A tryptophan in a surface loop, between a charged strand region and a group of helices, marked the site chosen on the IrrE N-terminal-like domain-containing protein from Lactobacillaceae. The binder was an antibody Fv. Nothing here was measured: all structures and outcomes are predictions.

Target sequence: MKLPKQVKVSGIIYSIVEKKHPEDEGHTVWGFTDYEISKIYIRKGLSEQKKRQTLMHELVHAMLHEAGEDERCNDESIVNPLGNMLDQVLQDNPELINR

Starting Fv: VH: QVQLQQSGPELVKPGASVKISCKASGYTFTKYPINWVKQRPGQGLEWIGRILPYSGLTNYSEKFKGKATLTADKSSSTAYMHLSSLTSVDSAVYFCARNLLPIWFTFDFDYWGQGTSVTVSS VL: DILLTQSPAILSVSPGERVSLSCRASQSIAELLHWYQQRTNGSPRPLIKYADELVSGIPSRFSGSGSGTDFTLNINSVESEDIADYFCQQLNDSPTTFGAGTKLELK

In silico complex, binder last:
Amino acid sequence: MKLPKQVKVSGIIYSIVEKKHPEDEGHTVWGFTDYEISKIYIRKGLSEQKKRQTLMHELVHAMLHEAGEDERCNDESIVNPLGNMLDQVLQDNPELINR
Amino acid sequence: QVQLQQSGPELVKPGASVKISCKASGYTFTKYPINWVKQRPGQGLEWIGRILPYSGLTNYSEKFKGKATLTADKSSSTAYMHLSSLTSVDSAVYFCARNLLPIWFTFDFDYWGQGTSVTVSS
Amino acid sequence: DILLTQSPAILSVSPGERVSLSCRASQSIAELLHWYQQRTNGSPRPLIKYADELVSGIPSRFSGSGSGTDFTLNINSVESEDIADYFCQQLNDSPTTFGAGTKLELK
Repeated sequence: MKLPKQVKVSGIIYSIVEKKHPEDEGHTVWGFTDYEISKIYIRKGLSEQKKRQTLMHELVHAMLHEAGEDERCNDESIVNPLGNMLDQVLQDNPELINR
Repeated sequence: QVQLQQSGPELVKPGASVKISCKASGYTFTKYPINWVKQRPGQGLEWIGRILPYSGLTNYSEKFKGKATLTADKSSSTAYMHLSSLTSVDSAVYFCARNLLPIWFTFDFDYWGQGTSVTVSS
Repeated sequence: DILLTQSPAILSVSPGERVSLSCRASQSIAELLHWYQQRTNGSPRPLIKYADELVSGIPSRFSGSGSGTDFTLNINSVESEDIADYFCQQLNDSPTTFGAGTKLELK
């Protein structure tokens, strides 16, 4: 599955940008969500499966932020399980997407 | 100065169990998954599983389900691997390794323990 | 599981020679391949990440290339301290898997 160019989260359009070396606080990462400019960065060298997993992970960051969860949106102990489960639920239930 | 210090060599009999420790220092232990890897002579490395110490969440390679059990003690910053019903194929060096990122589905291991030799002898 | 096939199993070289070690994946893993060095009785040491990214502190005589299924580790001019086993790791699929290694020896 190819990544979309953008995603709407609570009325806010997040651009999805592929970068070779995305960095967060000087560390190379697989993905990064910038709430201030509404961008999600995904590392280019990932497989399509891993880009999808990373996008779902970053979408949880954005969803929590836009829901007003300013502290929880950066808590990986919350984001990790939600992102993994979201990815699995959507893969197992494609009818949820193809309406 | 991230360090992972493992417990010492084990010599055990078939059918016994062993518990290997991996003590972490120099970082926030609870945030990063700890992975376990098996190495037999002449064999490649085999991923056993991992644990996120914050929640106790675990994920195992199918090959090692029922063989390995992973736990973590947050107060001592120590991860443990319990191996049950040991046989000669379990004789190996076992490593713990830290995920570089606090992200569960990544397998980028930046720091490794020194290894723990387990020898199962009849 | 994704199989990584490394060749050759053993490589004997003279100091100063250029060597190439191969790692081939059973299916595409994009650039999600790491290379490790392991000396006798040592722990794996990361050398190259994501096929071609040299780890900080690793000598520049090491380099990597490849994408998809075919990957190469190069040592431009072998030194005696490079005598070790070299392993590749794929990070594309769970479980992560490793090659059986290439043992580098001096003639």

Antibody residues carry HC or LC for the heavy or light chain and are numbered sequentially along each; residues without a prefix belong to the target. At the start, the tryptophan, Trp30, lay against HC Phe105, HC Thr106, LC Leu32 and LC Tyr50. The third heavy-chain loop, CDR-H3, also reached the helices bearing His57 and Asn80, while the light chain met Arg43 and the following loop. Each mutant was made from the best design so far, the working design, and compared with it.

The first mutant, with tyrosine in place of HC Leu101 and lysine in place of HC Pro102, came out ahead in the prediction. The leucine had rested on Val29; the tyrosine lay against Glu76 and hydrogen-bonded to the backbone of Asn74. The lysine kept the proline's backbone bond to Asn80 and added salt bridges to Glu58 and Glu76. A positive charge plausibly suited this acidic patch, although the two substitutions were not separated. Both entered the working design.

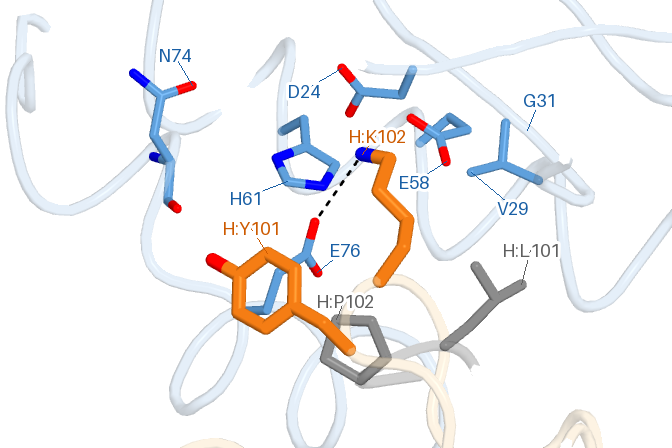
HC Tyr101 and HC Lys102 near Glu58, Asn74 and Glu76, with old side chains gray, new ones orange and target residues blue. Only one of the repeated predictions is pictured each time, with dashes for its possible hydrogen bonds; the description keeps to bonds found in a majority of the models.

Glutamate in place of LC Asn92 left the prediction about level. It preserved a hydrogen bond to Ser47 and reached Gln49, but LC Glu31 lost its hold on Gly45. Gain and loss may have cancelled, and the asparagine stayed.

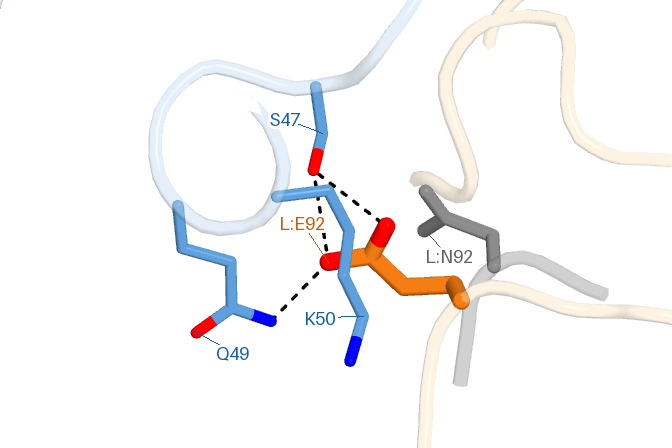
Glutamate in place of LC Asn92, beside Ser47, Gln49 and Lys50.

With tyrosine in place of HC Lys102 and lysine in place of LC Leu32, the mutant came out far behind, and no reliable pose was predicted. The first substitution removed the charge that had paired with Glu58 and Glu76. The second put a positive charge where leucine had touched Trp30, Leu46 and the positive Lys50. Either could have been responsible.

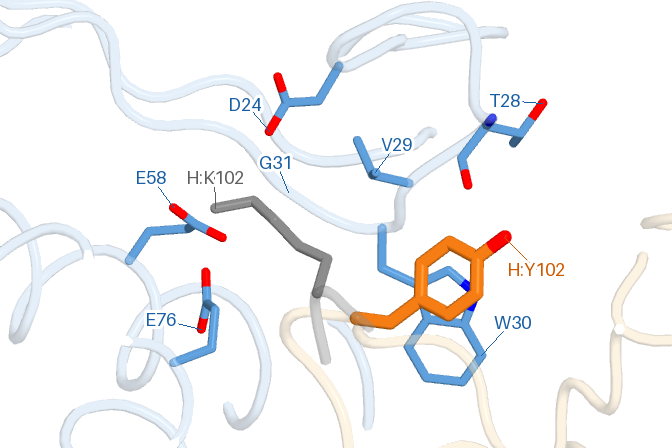
Tyrosine in place of HC Lys102, laid onto the earlier pose near Asp24, Glu58 and Glu76.

Methionine in place of HC Tyr101 came out behind in the prediction. It only grazed Glu25, giving up both the bond to Asn74 and the contact with Glu76. Since this was the sole substitution, it suggested that tyrosine's ring, its hydroxyl or both served this polar surface better than a flexible, nonpolar chain.

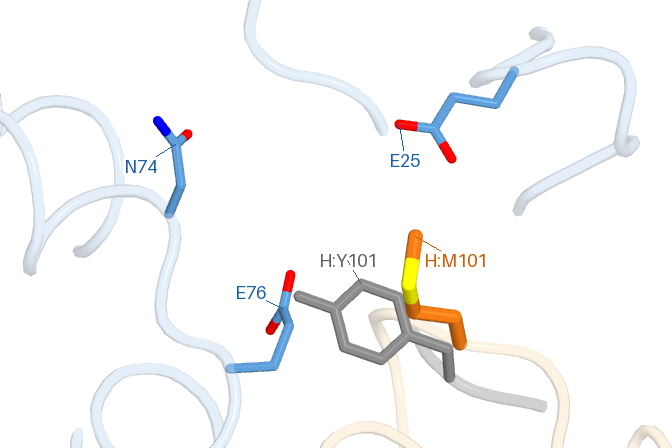
Methionine in place of HC Tyr101, with Glu25, Asn74 and Glu76.

Proline in place of HC Lys102, together with glycine in place of LC Ala30, put the mutant far behind, without a dependable model of the complex. Proline could not form the lysine's salt bridges, and glycine lacked the methyl group that had touched Leu46 and Ser47. The starting design had accommodated proline here, so its presence alone was an incomplete explanation.

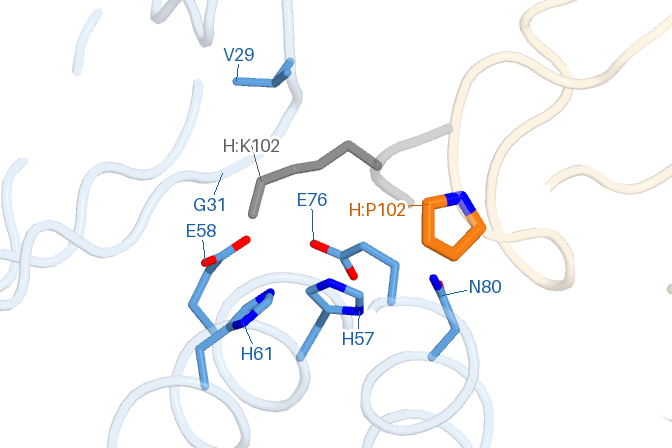
Proline in place of HC Lys102, superimposed on the earlier pose near His57, Glu58 and Glu76.

The next mutant carried glutamate in place of HC Ile103, threonine in place of LC Tyr50, glutamate in place of LC Asn92 and glutamine in place of LC Asp93. It came out ahead in the prediction. The isoleucine had lain against Trp30 and His57; HC Glu103 hydrogen-bonded to the backbone of Trp30 and Gly31, perhaps compensating for its closeness to the like-charged Glu58. LC Thr50 gave up tyrosine's hydrogen bond to Trp30 but bonded to Arg43, which also gained a salt bridge from LC Asp52. LC Glu92 again reached Gln49, and LC position 93 made no lasting contact before or after. No one substitution could be credited, and all four were carried forward.

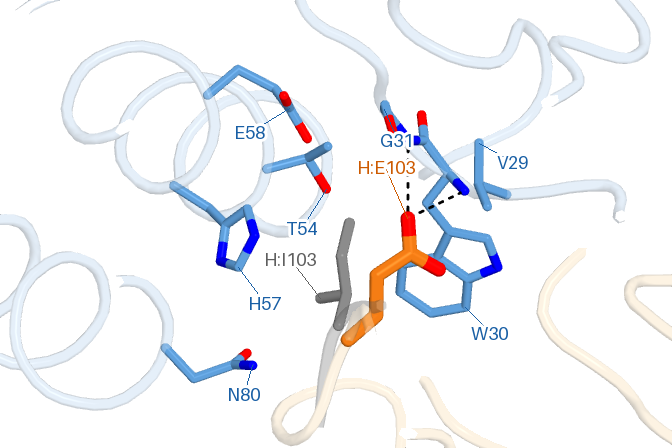
Glutamate in place of HC Ile103, near Trp30, Gly31 and Glu58.

Valine in place of LC Leu32 also came out ahead. Leucine had touched Trp30, Leu46 and Lys50, whereas valine touched only Trp30. Around it, LC Thr50 traded a hydrogen bond to Arg43 for one to Trp30, LC Lys49 bonded to the backbone of Thr28, and HC Lys102 recovered a backbone bond to Asn80. The shorter side chain may have let its neighbors settle more closely. Valine joined the working design.

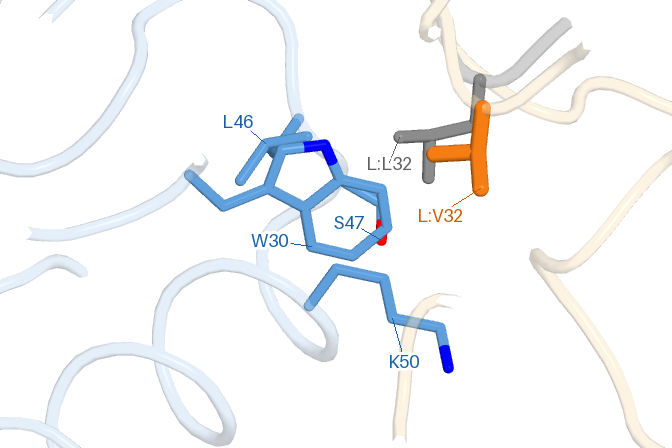
Valine in place of LC Leu32, with Trp30, Leu46 and Lys50.

A mutant with phenylalanine in place of HC Tyr101, arginine in place of HC Glu103, proline in place of HC Thr106 and serine in place of LC Asp52 finished far behind in the prediction. Its placement was too uncertain to read. Phenylalanine lacked the hydroxyl of a tyrosine that by now bonded to Asp75, arginine reversed the charge beside Gly31, and proline constrained the loop at Trp30. Serine could not replace the aspartate's salt bridges to Lys20 and Arg43. The cause could not be narrowed further.

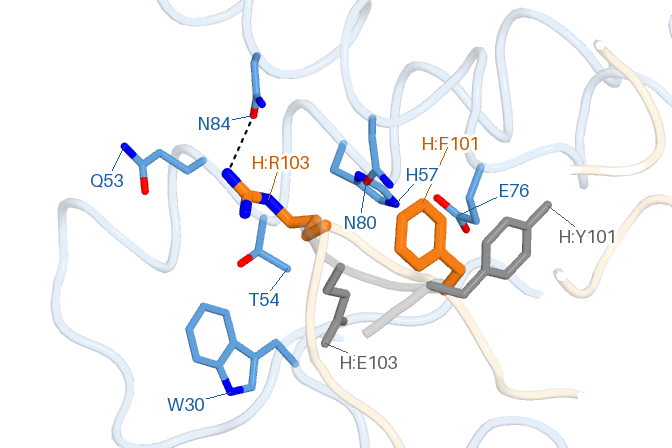
Arginine in place of HC Glu103 and phenylalanine in place of HC Tyr101, with Trp30, His57, Glu76 and Asn80.

Serine in place of LC Ala30, aspartate in place of LC Thr50, and glutamine in place of both LC Leu91 and LC Glu92 likewise came out far behind, with no trustworthy pose. The original residues had contacted Trp30, Arg43 and the stretch from Leu46 to Lys50. Greater polarity beside the nonpolar surfaces of Trp30 and Leu46 was one possible cost.

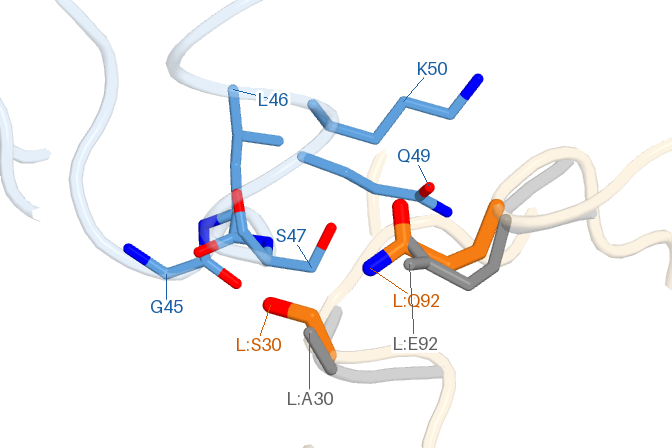
Glutamine in place of LC Glu92 and serine in place of LC Ala30, laid onto the earlier pose near Leu46, Ser47 and Gln49.

When valine stood in place of LC Thr50 and asparagine in place of LC Asp52, the prediction put the mutant far behind. Both kept roughly the old shape while changing the chemistry. Valine, with no hydroxyl, still touched Arg43 but lost Trp30. The neutral asparagine merely brushed Lys20 and Arg43, where aspartate had formed salt bridges. Shape alone was apparently insufficient for this pair.

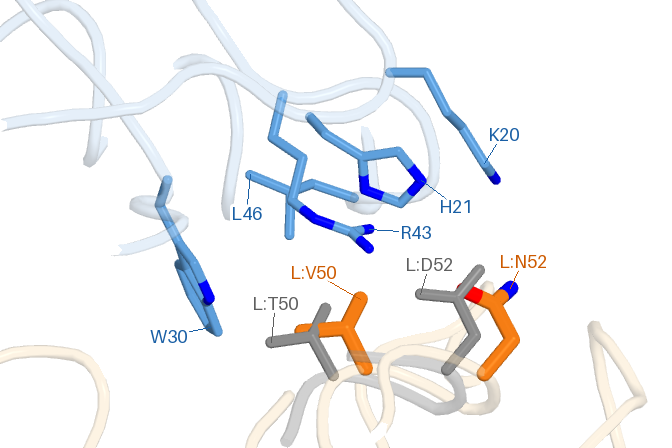
Valine in place of LC Thr50 and asparagine in place of LC Asp52, near Lys20, Trp30 and Arg43.

Another mutant had glutamate in place of HC Lys31, asparagine in place of HC Phe105, lysine in place of LC Asp52 and isoleucine in place of LC Glu53. It came out far behind and could not be placed with confidence. The charge reversals threatened repulsion at Asp75 and at Lys20 and Arg43, while isoleucine removed another partner of Arg43. Asparagine was also a small, polar substitute for a ring spanning Trp30, Gln53, Thr54 and His57.

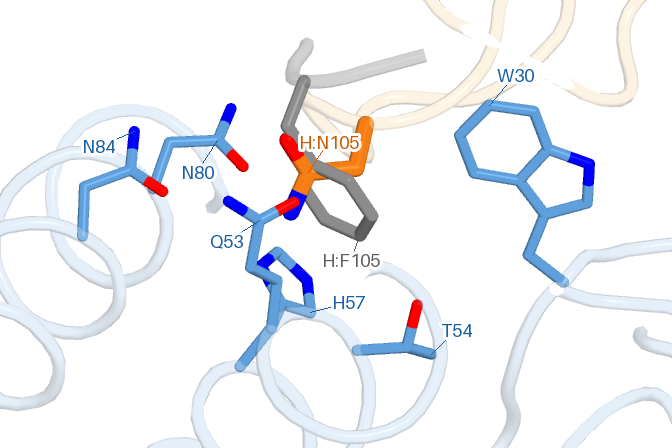
Asparagine in place of HC Phe105, among Trp30, Gln53, Thr54 and His57.

Isoleucine in place of HC Phe105, paired with asparagine in place of LC Asp52, also fell far behind in the prediction. Isoleucine kept Trp30 and Gln53 but no longer reached Thr54 or His57. Asparagine managed a hydrogen bond to Arg43 without the former salt bridges. Because it had appeared in another mutant that fell far behind, the loss could not be assigned to the missing ring.

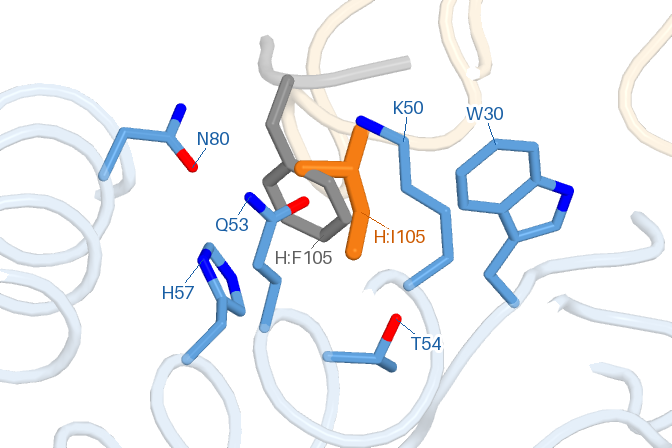
Isoleucine in place of HC Phe105, with Trp30, Gln53, Thr54 and His57.

Aspartate in place of HC Tyr101, histidine in place of HC Glu103, glutamate in place of HC Trp104 and leucine in place of LC Thr50 together came out far behind. Histidine turned the like-charge encounter with Glu58 into a hydrogen bond, a seemingly favorable exchange. However, aspartate kept only a backbone bond to Asn80, glutamate lost the tryptophan's contacts with Ser77 and Pro81, and leucine could not hydrogen-bond to Trp30. Exchanging aromatic rings for acids near Asp75 and Glu76 may have outweighed any local gain.

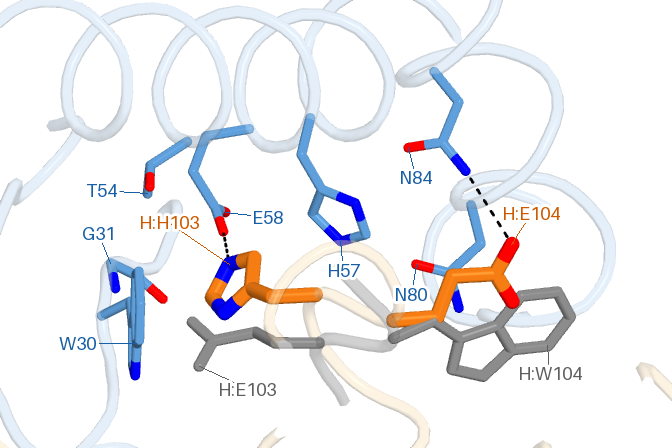
Histidine in place of HC Glu103 and glutamate in place of HC Trp104, near Gly31, Glu58 and Asn80.

The mutant with tryptophan in place of HC Tyr101, isoleucine in place of LC Glu31, asparagine in place of LC Lys49 and glycine in place of LC Asp52 ended far behind in the prediction. Tryptophan lay along Glu76, Ser77 and Asn80 but made none of the tyrosine's hydrogen bonds. Isoleucine lost the salt bridges to Lys20 and Arg43, and asparagine and glycine made no persistent contact. Added nonpolar contact seemed a poor trade for these polar links.

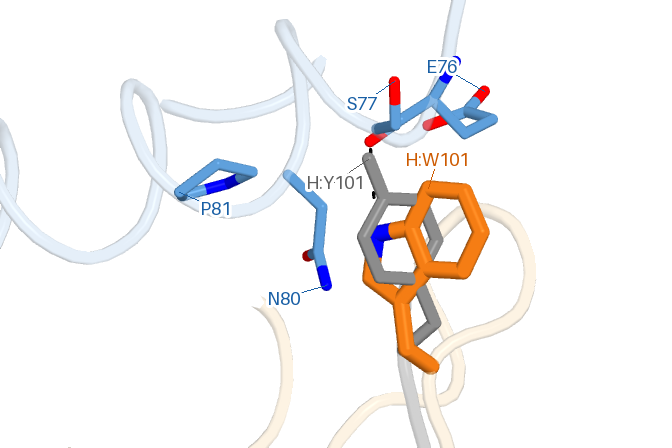
Tryptophan in place of HC Tyr101 beside Glu76, Ser77 and Asn80, with the old binder laid onto the new pose.

Valine in place of HC Thr106 and isoleucine in place of LC Leu91 brought the mutant out ahead. Valine lay against Trp30 as threonine had, and isoleucine kept the backbone bond to Lys50. Elsewhere, HC Lys31 gained a bond to Ser77 and HC Lys102 lost one to His57. A methyl group may have suited the tryptophan ring better than a hydroxyl, but the contacts did not clearly explain the gain. Both substitutions were retained.

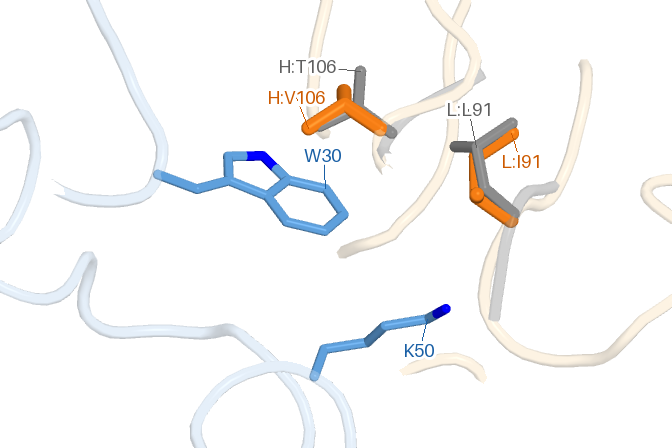
Isoleucine in place of LC Leu91 and valine in place of HC Thr106, with Trp30 and Lys50.

Methionine in place of LC Val32 came out far behind in the prediction. Valine by then touched Trp30 and Leu46; methionine reached Lys50 as well, as leucine once had. Across the interface, HC Lys31 lost Asp75 and Ser77, and HC Tyr101 lost its bond to Asp75. The longer side chain may have shifted the whole Fv, gaining nearby contacts at the expense of distant ones.

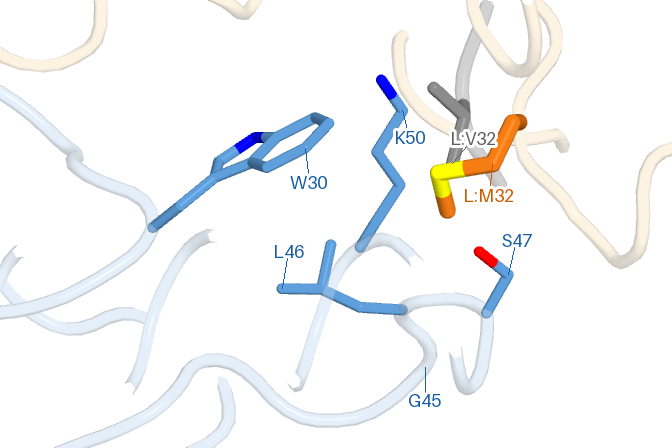
Methionine in place of LC Val32, near Trp30, Leu46 and Lys50.

With isoleucine in place of LC Thr50 and arginine in place of LC Glu92, the mutant came out far behind, and its pose was unresolved. Isoleucine lacked the hydroxyl for bonding to Trp30. Arginine put a long, positive side chain near Lys50, where glutamate had bonded to Ser47 and Gln49. Their effects could not be told apart.

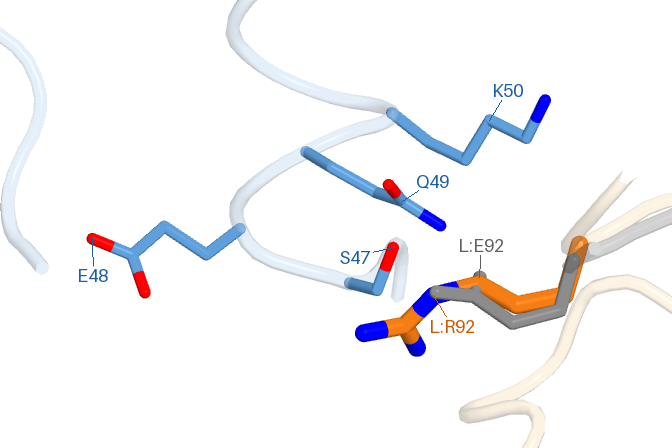
Arginine in place of LC Glu92, laid onto the earlier pose near Ser47, Gln49 and Lys50.

The best design overall was the one that had acquired HC Val106 and LC Ile91. It also carried HC Tyr101, HC Lys102, HC Glu103, LC Val32, LC Thr50, LC Glu92 and LC Gln93. It came out far ahead of the start in the prediction, with a confidently modelled interface.

Final Fv: VH: QVQLQQSGPELVKPGASVKISCKASGYTFTKYPINWVKQRPGQGLEWIGRILPYSGLTNYSEKFKGKATLTADKSSSTAYMHLSSLTSVDSAVYFCARNLYKEWFVFDFDYWGQGTSVTVSS VL: DILLTQSPAILSVSPGERVSLSCRASQSIAEVLHWYQQRTNGSPRPLIKTADELVSGIPSRFSGSGSGTDFTLNINSVESEDIADYFCQQIEQSPTTFGAGTKLELK

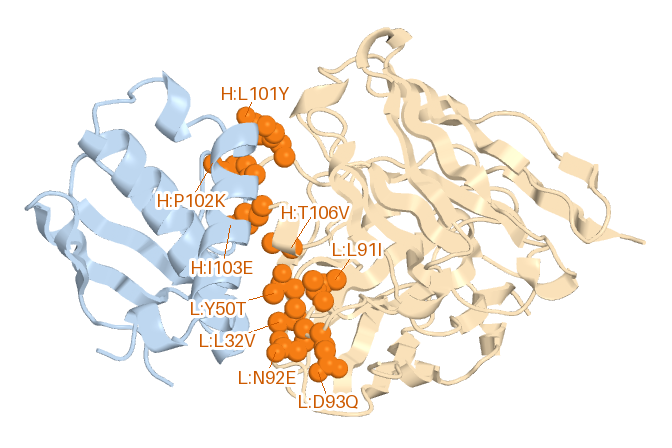
The final complex, with the target pale blue, the binder pale orange and side chains that differ from the start as orange spheres.

For this target, the predictions favored a close fit around Trp30, flanked by complementary charges. HC Phe105 and HC Val106 supplied nonpolar contact, and LC Thr50 a hydrogen bond. LC position 32 did best with compact valine, ahead of both leucine and methionine. Toward the acidic residues, the favored design placed hydrogen-bonding HC Tyr101 at Asp75 and Glu76, HC Lys31 at Asp75, and HC Lys102 between Asp24 and Glu76. Beside them, HC Trp104 covered the helix at Asn80 and HC Glu103 bonded to the target's backbone. The basic patch of Lys20 and Arg43 was met by acids at LC positions 31, 52 and 53, while LC Glu92, though no gain alone, bonded to Ser47 and Gln49.

The predictions argued most directly against longer side chains at LC position 32 and methionine at HC position 101. They also disfavored mutants that gave up the charge of HC Lys102 or LC Asp52, the hydroxyl of LC Thr50 or the ring of HC Phe105, although each of those losses was seen only alongside other substitutions.